# Reshaping a nanobody against a Pseudomonas CdiI immunity protein

The nanobody covered a largely helical surface on a CdiI immunity protein domain-containing protein from Pseudomonas. Aromatic side chains lay there among acidic and basic ones, with the target's N-terminal segment alongside. Nothing here was measured: both the structures and the effects on binding were computed.

Target sequence: MKRNPEYFVLRGLLFLFDIENTRDDEREKTIVSKNVNDKEELTELFEVLMRPEFLSYTEPERQWCIDTLKYYLEVGDDFDAVFKKITTYFDEDVADQRQFMQVLLECLVKYQLEVSKD

Starting nanobody: QVQLQESGGGLVQAGGSLRLSCAASGSISSLSQVGWYRQAPGKLRELVAAIVFRRYQYYADSVKGRFTISRDNAKNTVYLQMNSLKAEDTAVYYCNALQPTGDSDTDYWGQGTQVTVSS

Predicted structure:
């Protein structure tokens, strides 16, 4: 039986972009350089920053993240409980929180498949 | 499998501090989530603080700024430093850990330690 999904898993994933994260000038410059409301630029941001972090997790941890995202997207969550609890370096507010999470899910599934082939 | 044992609870006056410890029978560096829940009489168990993916520190709004979670991998121990304690912090505190596996999710719980904050 799978563990019940929790919002803290998603906040843990997005902590990478949080202003409370350790300071890193290059990471912060990369975050502010991308328009998170543009699907292509958001995908590029995830490729540069999220992919290395995500691949450092164990395979069951990666699947736990993917399953949590799938669950909340499927039940129609608006992710307000996630985004109201974080303050990011994003240059613009996330206009469509569900679209943001859908792009993230698409990217994480892709990264997981790529590491499995190796 | 991991066994968890809490210690450090007790009676403390409001405004005081306590440090809870949770000793694990195995390596805590492999645990995906370690944390502290609490349950007051007649209330649901609530997550107080957690370390997720060895990095993100979560805190409930009611304790943020007053409580600090930490871990010592060499001692296989997780700590909860509780400062500026209030009467509403009175509860049984439970150590909890999660280790997702390919076969099953494994959720470990300690027996709990009582914290009582007097006015």

Numbering ran sequentially along each chain, without an antibody scheme. Each design was made from the best one so far, called the parent, and its substitutions were carried forward only where stated.

## Lys32 and Tyr100

With lysine in place of Ser32 and tyrosine in place of Pro100, the predicted interaction suffered greatly. Ser32 in CDR1 had hydrogen-bonded to target Glu61, while Pro100 in CDR3 had rested on target Pro60 and Trp64. No reliable binding arrangement emerged, and neither substitution could be blamed alone.

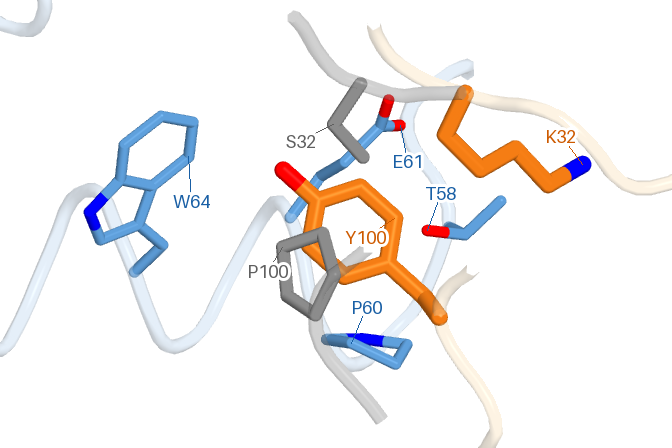
Lys32 and Tyr100 near target Pro60, Glu61 and Trp64, with old side chains gray, new ones orange and target residues blue. Each close-up shows one of several predicted models, with close polar atoms joined by dashes; only those that persist from model to model count as bonds in the text.

## Asp102

Once aspartate stood in place of Gly102, the nanobody was predicted to bind about as before. This CDR3 glycine had grazed target Pro60. Aspartate sat near the target's similarly charged Glu59, a repulsion perhaps offset by a new salt bridge from binder Asp105 to target Arg3.

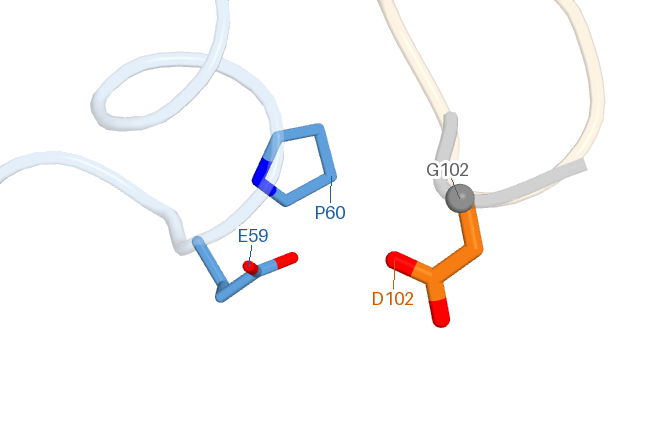
Aspartate in place of Gly102, with target Glu59 and Pro60.

## Tyr55

Tyrosine in place of Arg55 left the nanobody a weaker predicted binder. This CDR2 position gave up a salt bridge with target Glu53 and instead lay against target Phe15 and Arg23. The charge pair was apparently worth more than the ring's packing.

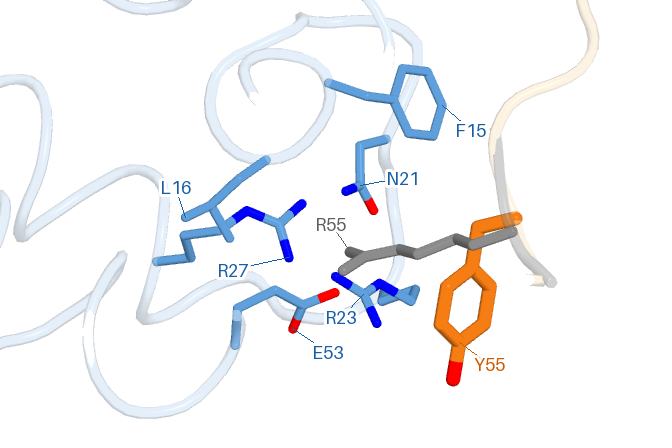
Tyrosine in place of Arg55, with target Phe15, Arg23 and Glu53.

## Val53 and Gln56

For the design with valine in place of Phe53 and glutamine in place of Tyr56, computed affinity was far below the parent's. In CDR2, Phe53 had nestled among target Val9, Tyr57, Glu61, Trp64 and Cys65, and Tyr56 against target Arg11, Gly12 and Phe15. The variant could not be placed with confidence, plausibly because losing both rings removed too much packing.

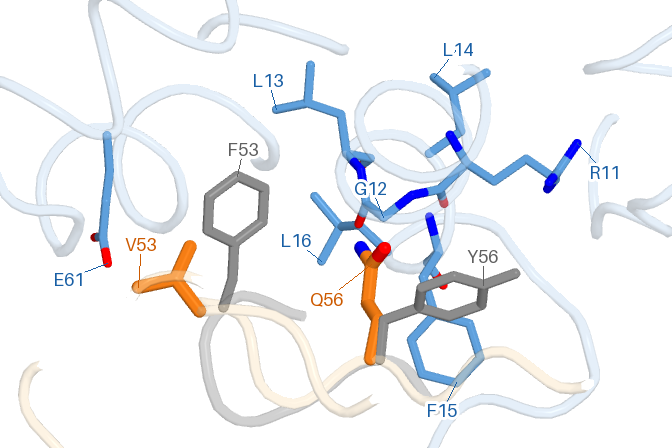
Val53 and Gln56 laid onto the parent's pose, with target Arg11, Gly12, Phe15 and Glu61.

## Tyr53 and Thr102

With tyrosine in place of Phe53 and threonine in place of Gly102, the modelled interaction suffered. Tyr53 hydrogen-bonded to the backbone of target Val9, but both it and binder Pro100 lost touch with target Trp64. Thr102 made no lasting contact. The added hydroxyl may have fitted this largely nonpolar site poorly, although its effect was not isolated.

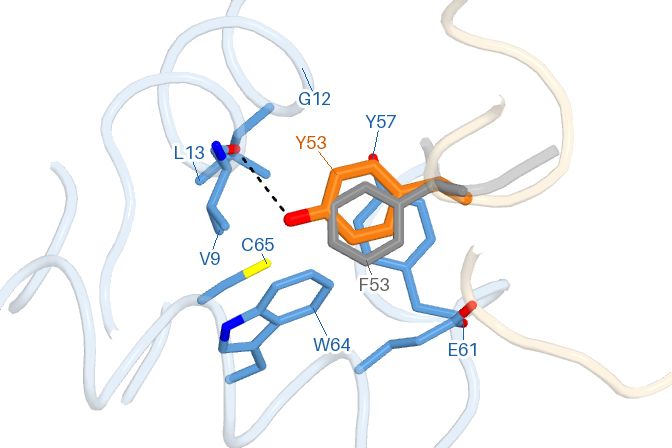
Tyrosine in place of Phe53, with target Val9, Tyr57 and Trp64.

## Leu100 and Tyr106

Once CDR3 carried leucine in place of Pro100 and tyrosine in place of Thr106, the nanobody was predicted to bind more tightly. Leu100 retained target Pro60 and Trp64, reached target Arg3 and Glu61, and made a backbone hydrogen bond to target Thr58. Binder Tyr56 also gained a hydrogen bond to target Arg11.

Unlike proline, leucine offers a backbone NH and a projecting hydrophobic side chain. It seemed the likelier contributor, since position 106 never steadily engaged the target, but neither substitution was tested alone. Both were carried forward.

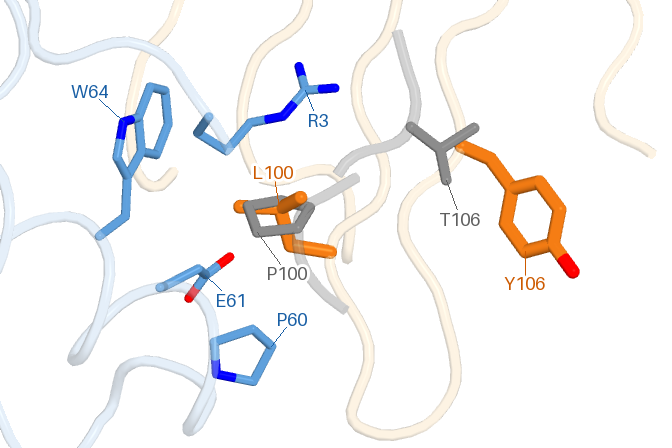
Leu100 and Tyr106, with target Arg3, Pro60, Glu61 and Trp64.

## Glu105 and Glu107

Glutamate in place of both Asp105 and Asp107 made the nanobody a stronger predicted binder. In the parent's CDR3, Asp105 had only brushed target Met1 and Arg3, and Asp107 had lacked a steady partner. Glu105 now lay against target Lys2, and Glu107 formed a salt bridge with target Arg3. An extra methylene probably helped the acids reach this basic segment. Both were kept.

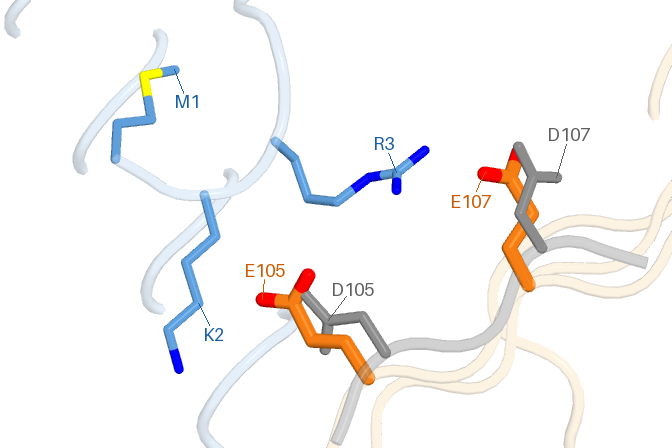
Glu105 and Glu107, with target Met1, Lys2 and Arg3.

## Ile98 and Ala103

With isoleucine in place of Leu98 and alanine in place of Asp103, both in CDR3, computed affinity was lower than the parent's. Leu98 had touched target Arg3 and Trp64, whereas isoleucine, which branches nearer the backbone, retained only Arg3. Position 103 had no stable contact either way, making the lost aromatic packing the likelier cause.

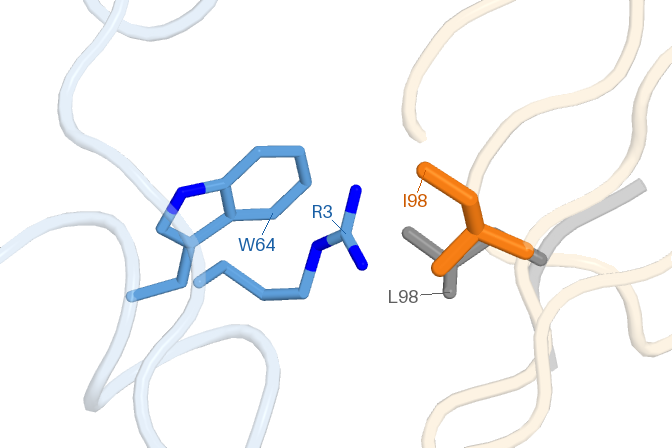
Isoleucine in place of Leu98, with target Arg3 and Trp64.

## Ala53

With alanine in place of Phe53, the predicted interaction suffered severely. No dependable complex was obtained. A methyl group presumably could not fill the space between target Val9, Tyr57, Trp64 and Cys65, and this time the loss could be traced to position 53 alone.

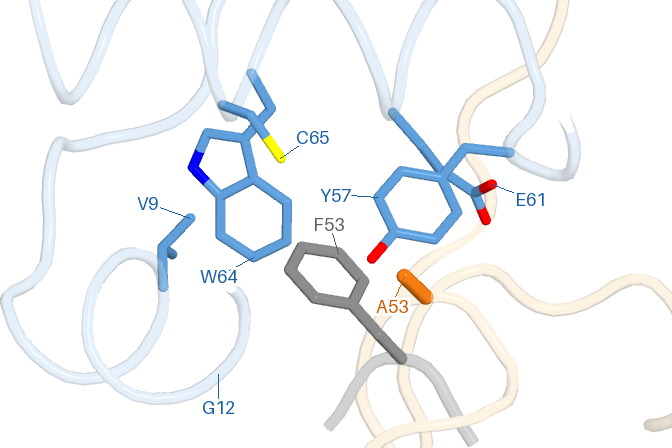
Alanine in place of Phe53, with target Val9, Tyr57, Trp64 and Cys65.

## Lys58 and Ser102

Given lysine in place of Tyr58 and serine in place of Gly102, the nanobody was predicted to bind far more loosely. Position 58 in CDR2 still met target Phe8, and position 102 still grazed target Pro60, but the nanobody shifted. Framework Leu47 lost target Phe8, framework Asp61 lost its salt bridge with target Lys85, and Leu100 lost its hydrogen bond to target Thr58. Target Arg11 and Lys85 may have repelled the new lysine.

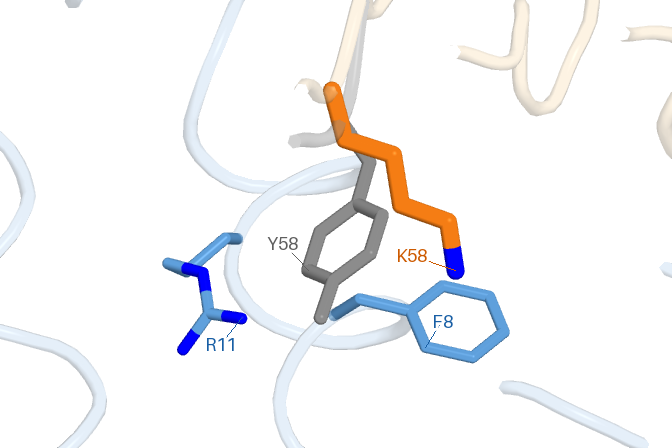
Lysine in place of Tyr58, with target Phe8 and Arg11.

## Glu58

Glutamate in place of Tyr58 left the nanobody a stronger predicted binder. It preserved the contact with target Phe8 and added salt bridges to target Arg11 and Lys85, while binder Phe53 gained contact with target Gly12. Charge complementarity would explain both this result and the earlier one with lysine. Glu58 joined the parent.

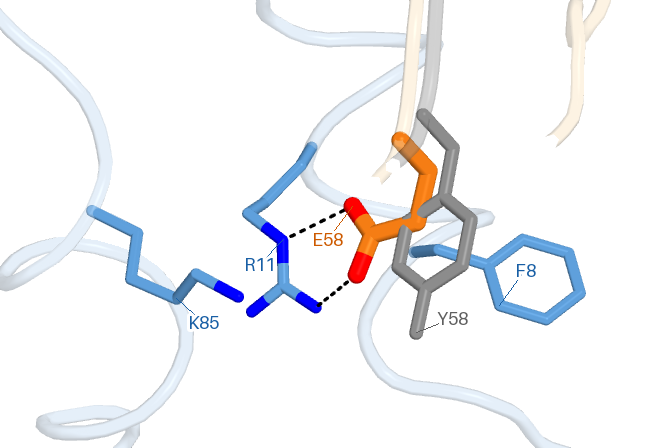
Glutamate in place of Tyr58, with target Phe8, Arg11 and Lys85.

## Ile34

With isoleucine in place of Val34, computed affinity was similar to the parent's. Neither side chain at this CDR1 position engaged the target consistently, so the extra carbon apparently had little to offer.

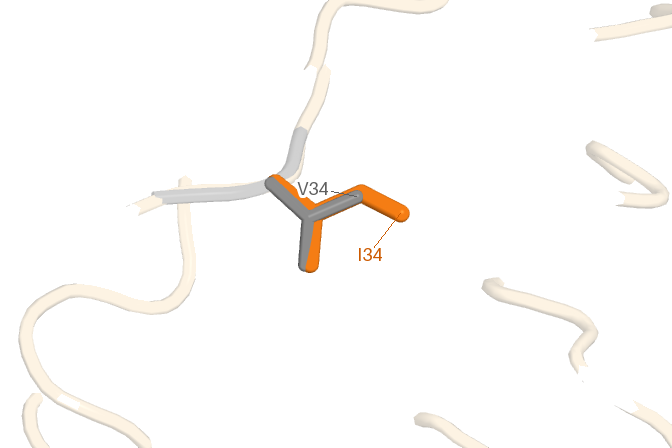
Isoleucine in place of Val34, with no target residue near enough to draw.

## Phe31 and Ser101

With phenylalanine in place of Leu31 and serine in place of Thr101, the modelled interaction was essentially unaffected. Position 31 in CDR1 remained without a steady partner, and position 101 in CDR3 still skimmed target Thr58 and Pro60. Binder Glu105 gained a salt bridge with target Arg3, to no evident benefit.

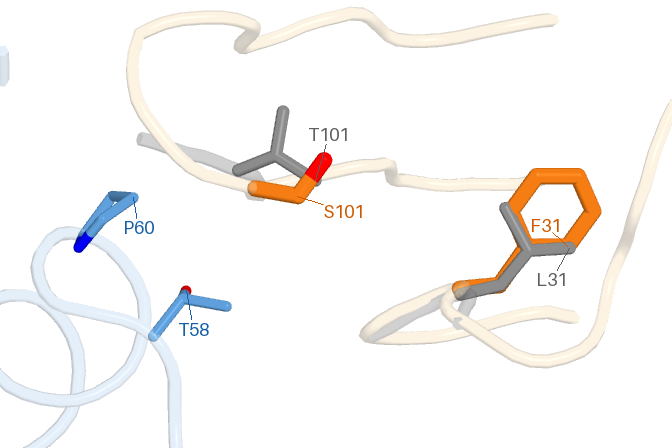
Phe31 and Ser101, with target Thr58 and Pro60.

## Ser101

Once serine alone stood in place of Thr101, the nanobody was expected to bind much as before. The glancing contacts with target Thr58 and Pro60 persisted, suggesting that threonine's methyl group mattered little.

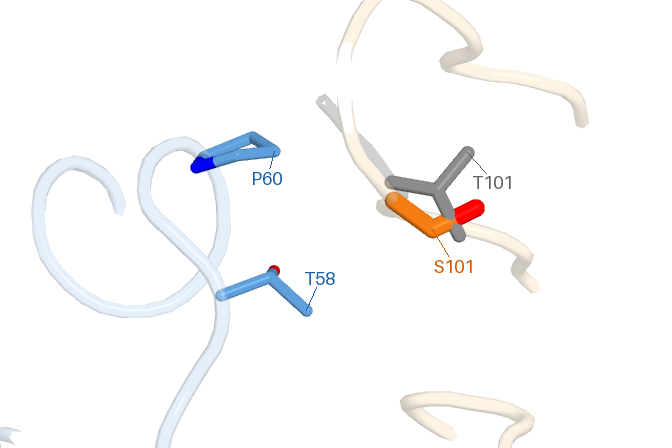
Serine in place of Thr101, with target Thr58 and Pro60.

## Tyr53 and Tyr100

Tyrosine in place of both Phe53 and Leu100 left the nanobody a far weaker predicted binder. Both parent residues had pressed against target Glu61 and Trp64, and the variant found no convincing placement. Two larger, more polar side chains may have crowded that shared surface, but their effects could not be separated.

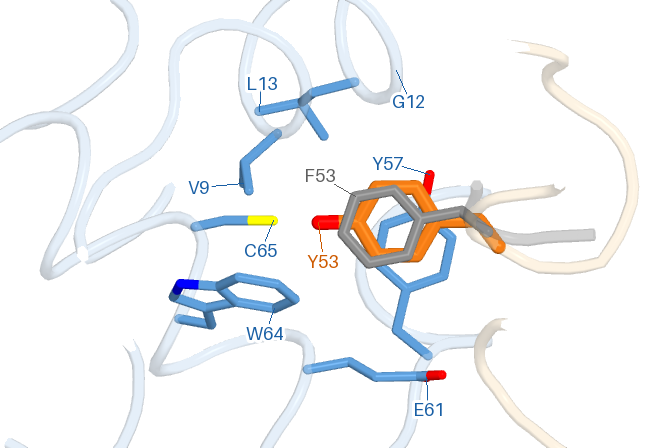
Tyrosine in place of Phe53, with target Val9, Glu61 and Trp64.

## Ala33 and Asp102

For alanine in place of Gln33 and aspartate in place of Gly102, computed affinity stayed near the parent's. Position 33 in CDR1 lost target Phe8, while Asp102 only brushed target Glu59 and Pro60. Binder Glu107 gained contact with target Met1 as binder Leu98 lost target Arg3. These changes were either minor or offset one another.

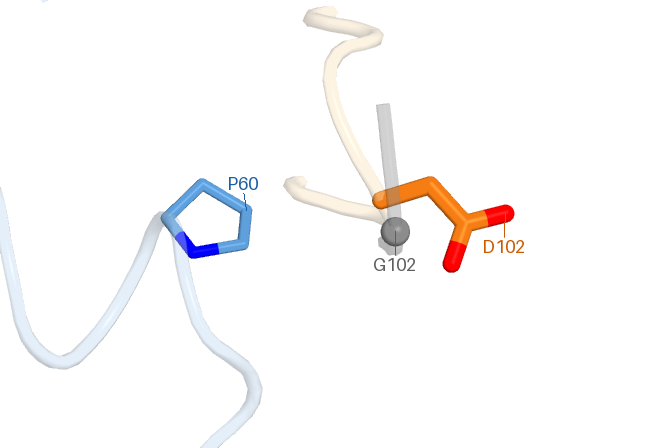
Aspartate in place of Gly102, with target Pro60.

## Glu58, Leu100, Glu105, Tyr106 and Glu107 together

Best design overall: QVQLQESGGGLVQAGGSLRLSCAASGSISSLSQVGWYRQAPGKLRELVAAIVFRRYQEYADSVKGRFTISRDNAKNTVYLQMNSLKAEDTAVYYCNALQLTGDSEYEYWGQGTQVTVSS

This design carried glutamate in place of Tyr58, Asp105 and Asp107, leucine in place of Pro100, and tyrosine in place of Thr106. Its interface was modelled with confidence, and its predicted binding was far better than the starting nanobody's.

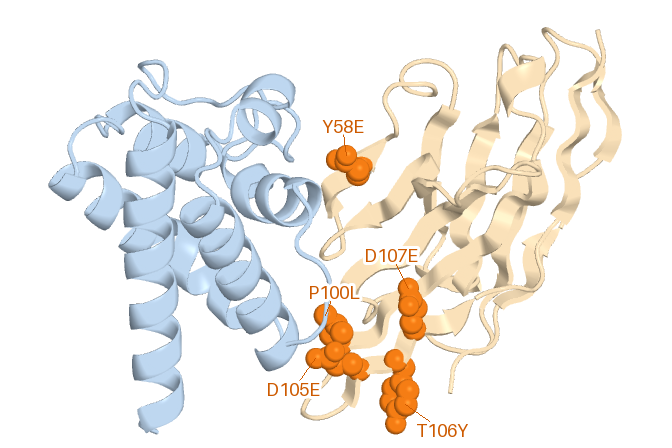
The whole final complex, with the target pale blue, the nanobody pale orange and the substituted side chains as orange spheres.

## What this target wanted from a binder

The predictions favored a closely fitted hydrophobic center around target Trp64, supplied by binder Phe53, Leu98 and Leu100. Beside it, the ring of binder Tyr56 covered target Gly12 and Phe15, while binder Leu47 and Val52 met target Phe8.

Around that center they favored complementary charges: binder Glu58 facing target Arg11 and Lys85, binder Arg55 facing target Glu53, and the longer acids at 105 and 107 beside the target's basic N-terminus. Binder Arg54 and Asp61 also formed salt bridges, with target Glu61 and Lys85 respectively, but were never varied.

The predictions argued against shrinking Phe53 or trading Arg55 for tyrosine. Designs containing Tyr53, Tyr100, Lys32, Gln56, Lys58 or Ile98 also fared poorly, although each carried a second substitution. Changes at binder positions 31, 33, 34 and 101, and aspartate at 102, made little predicted difference.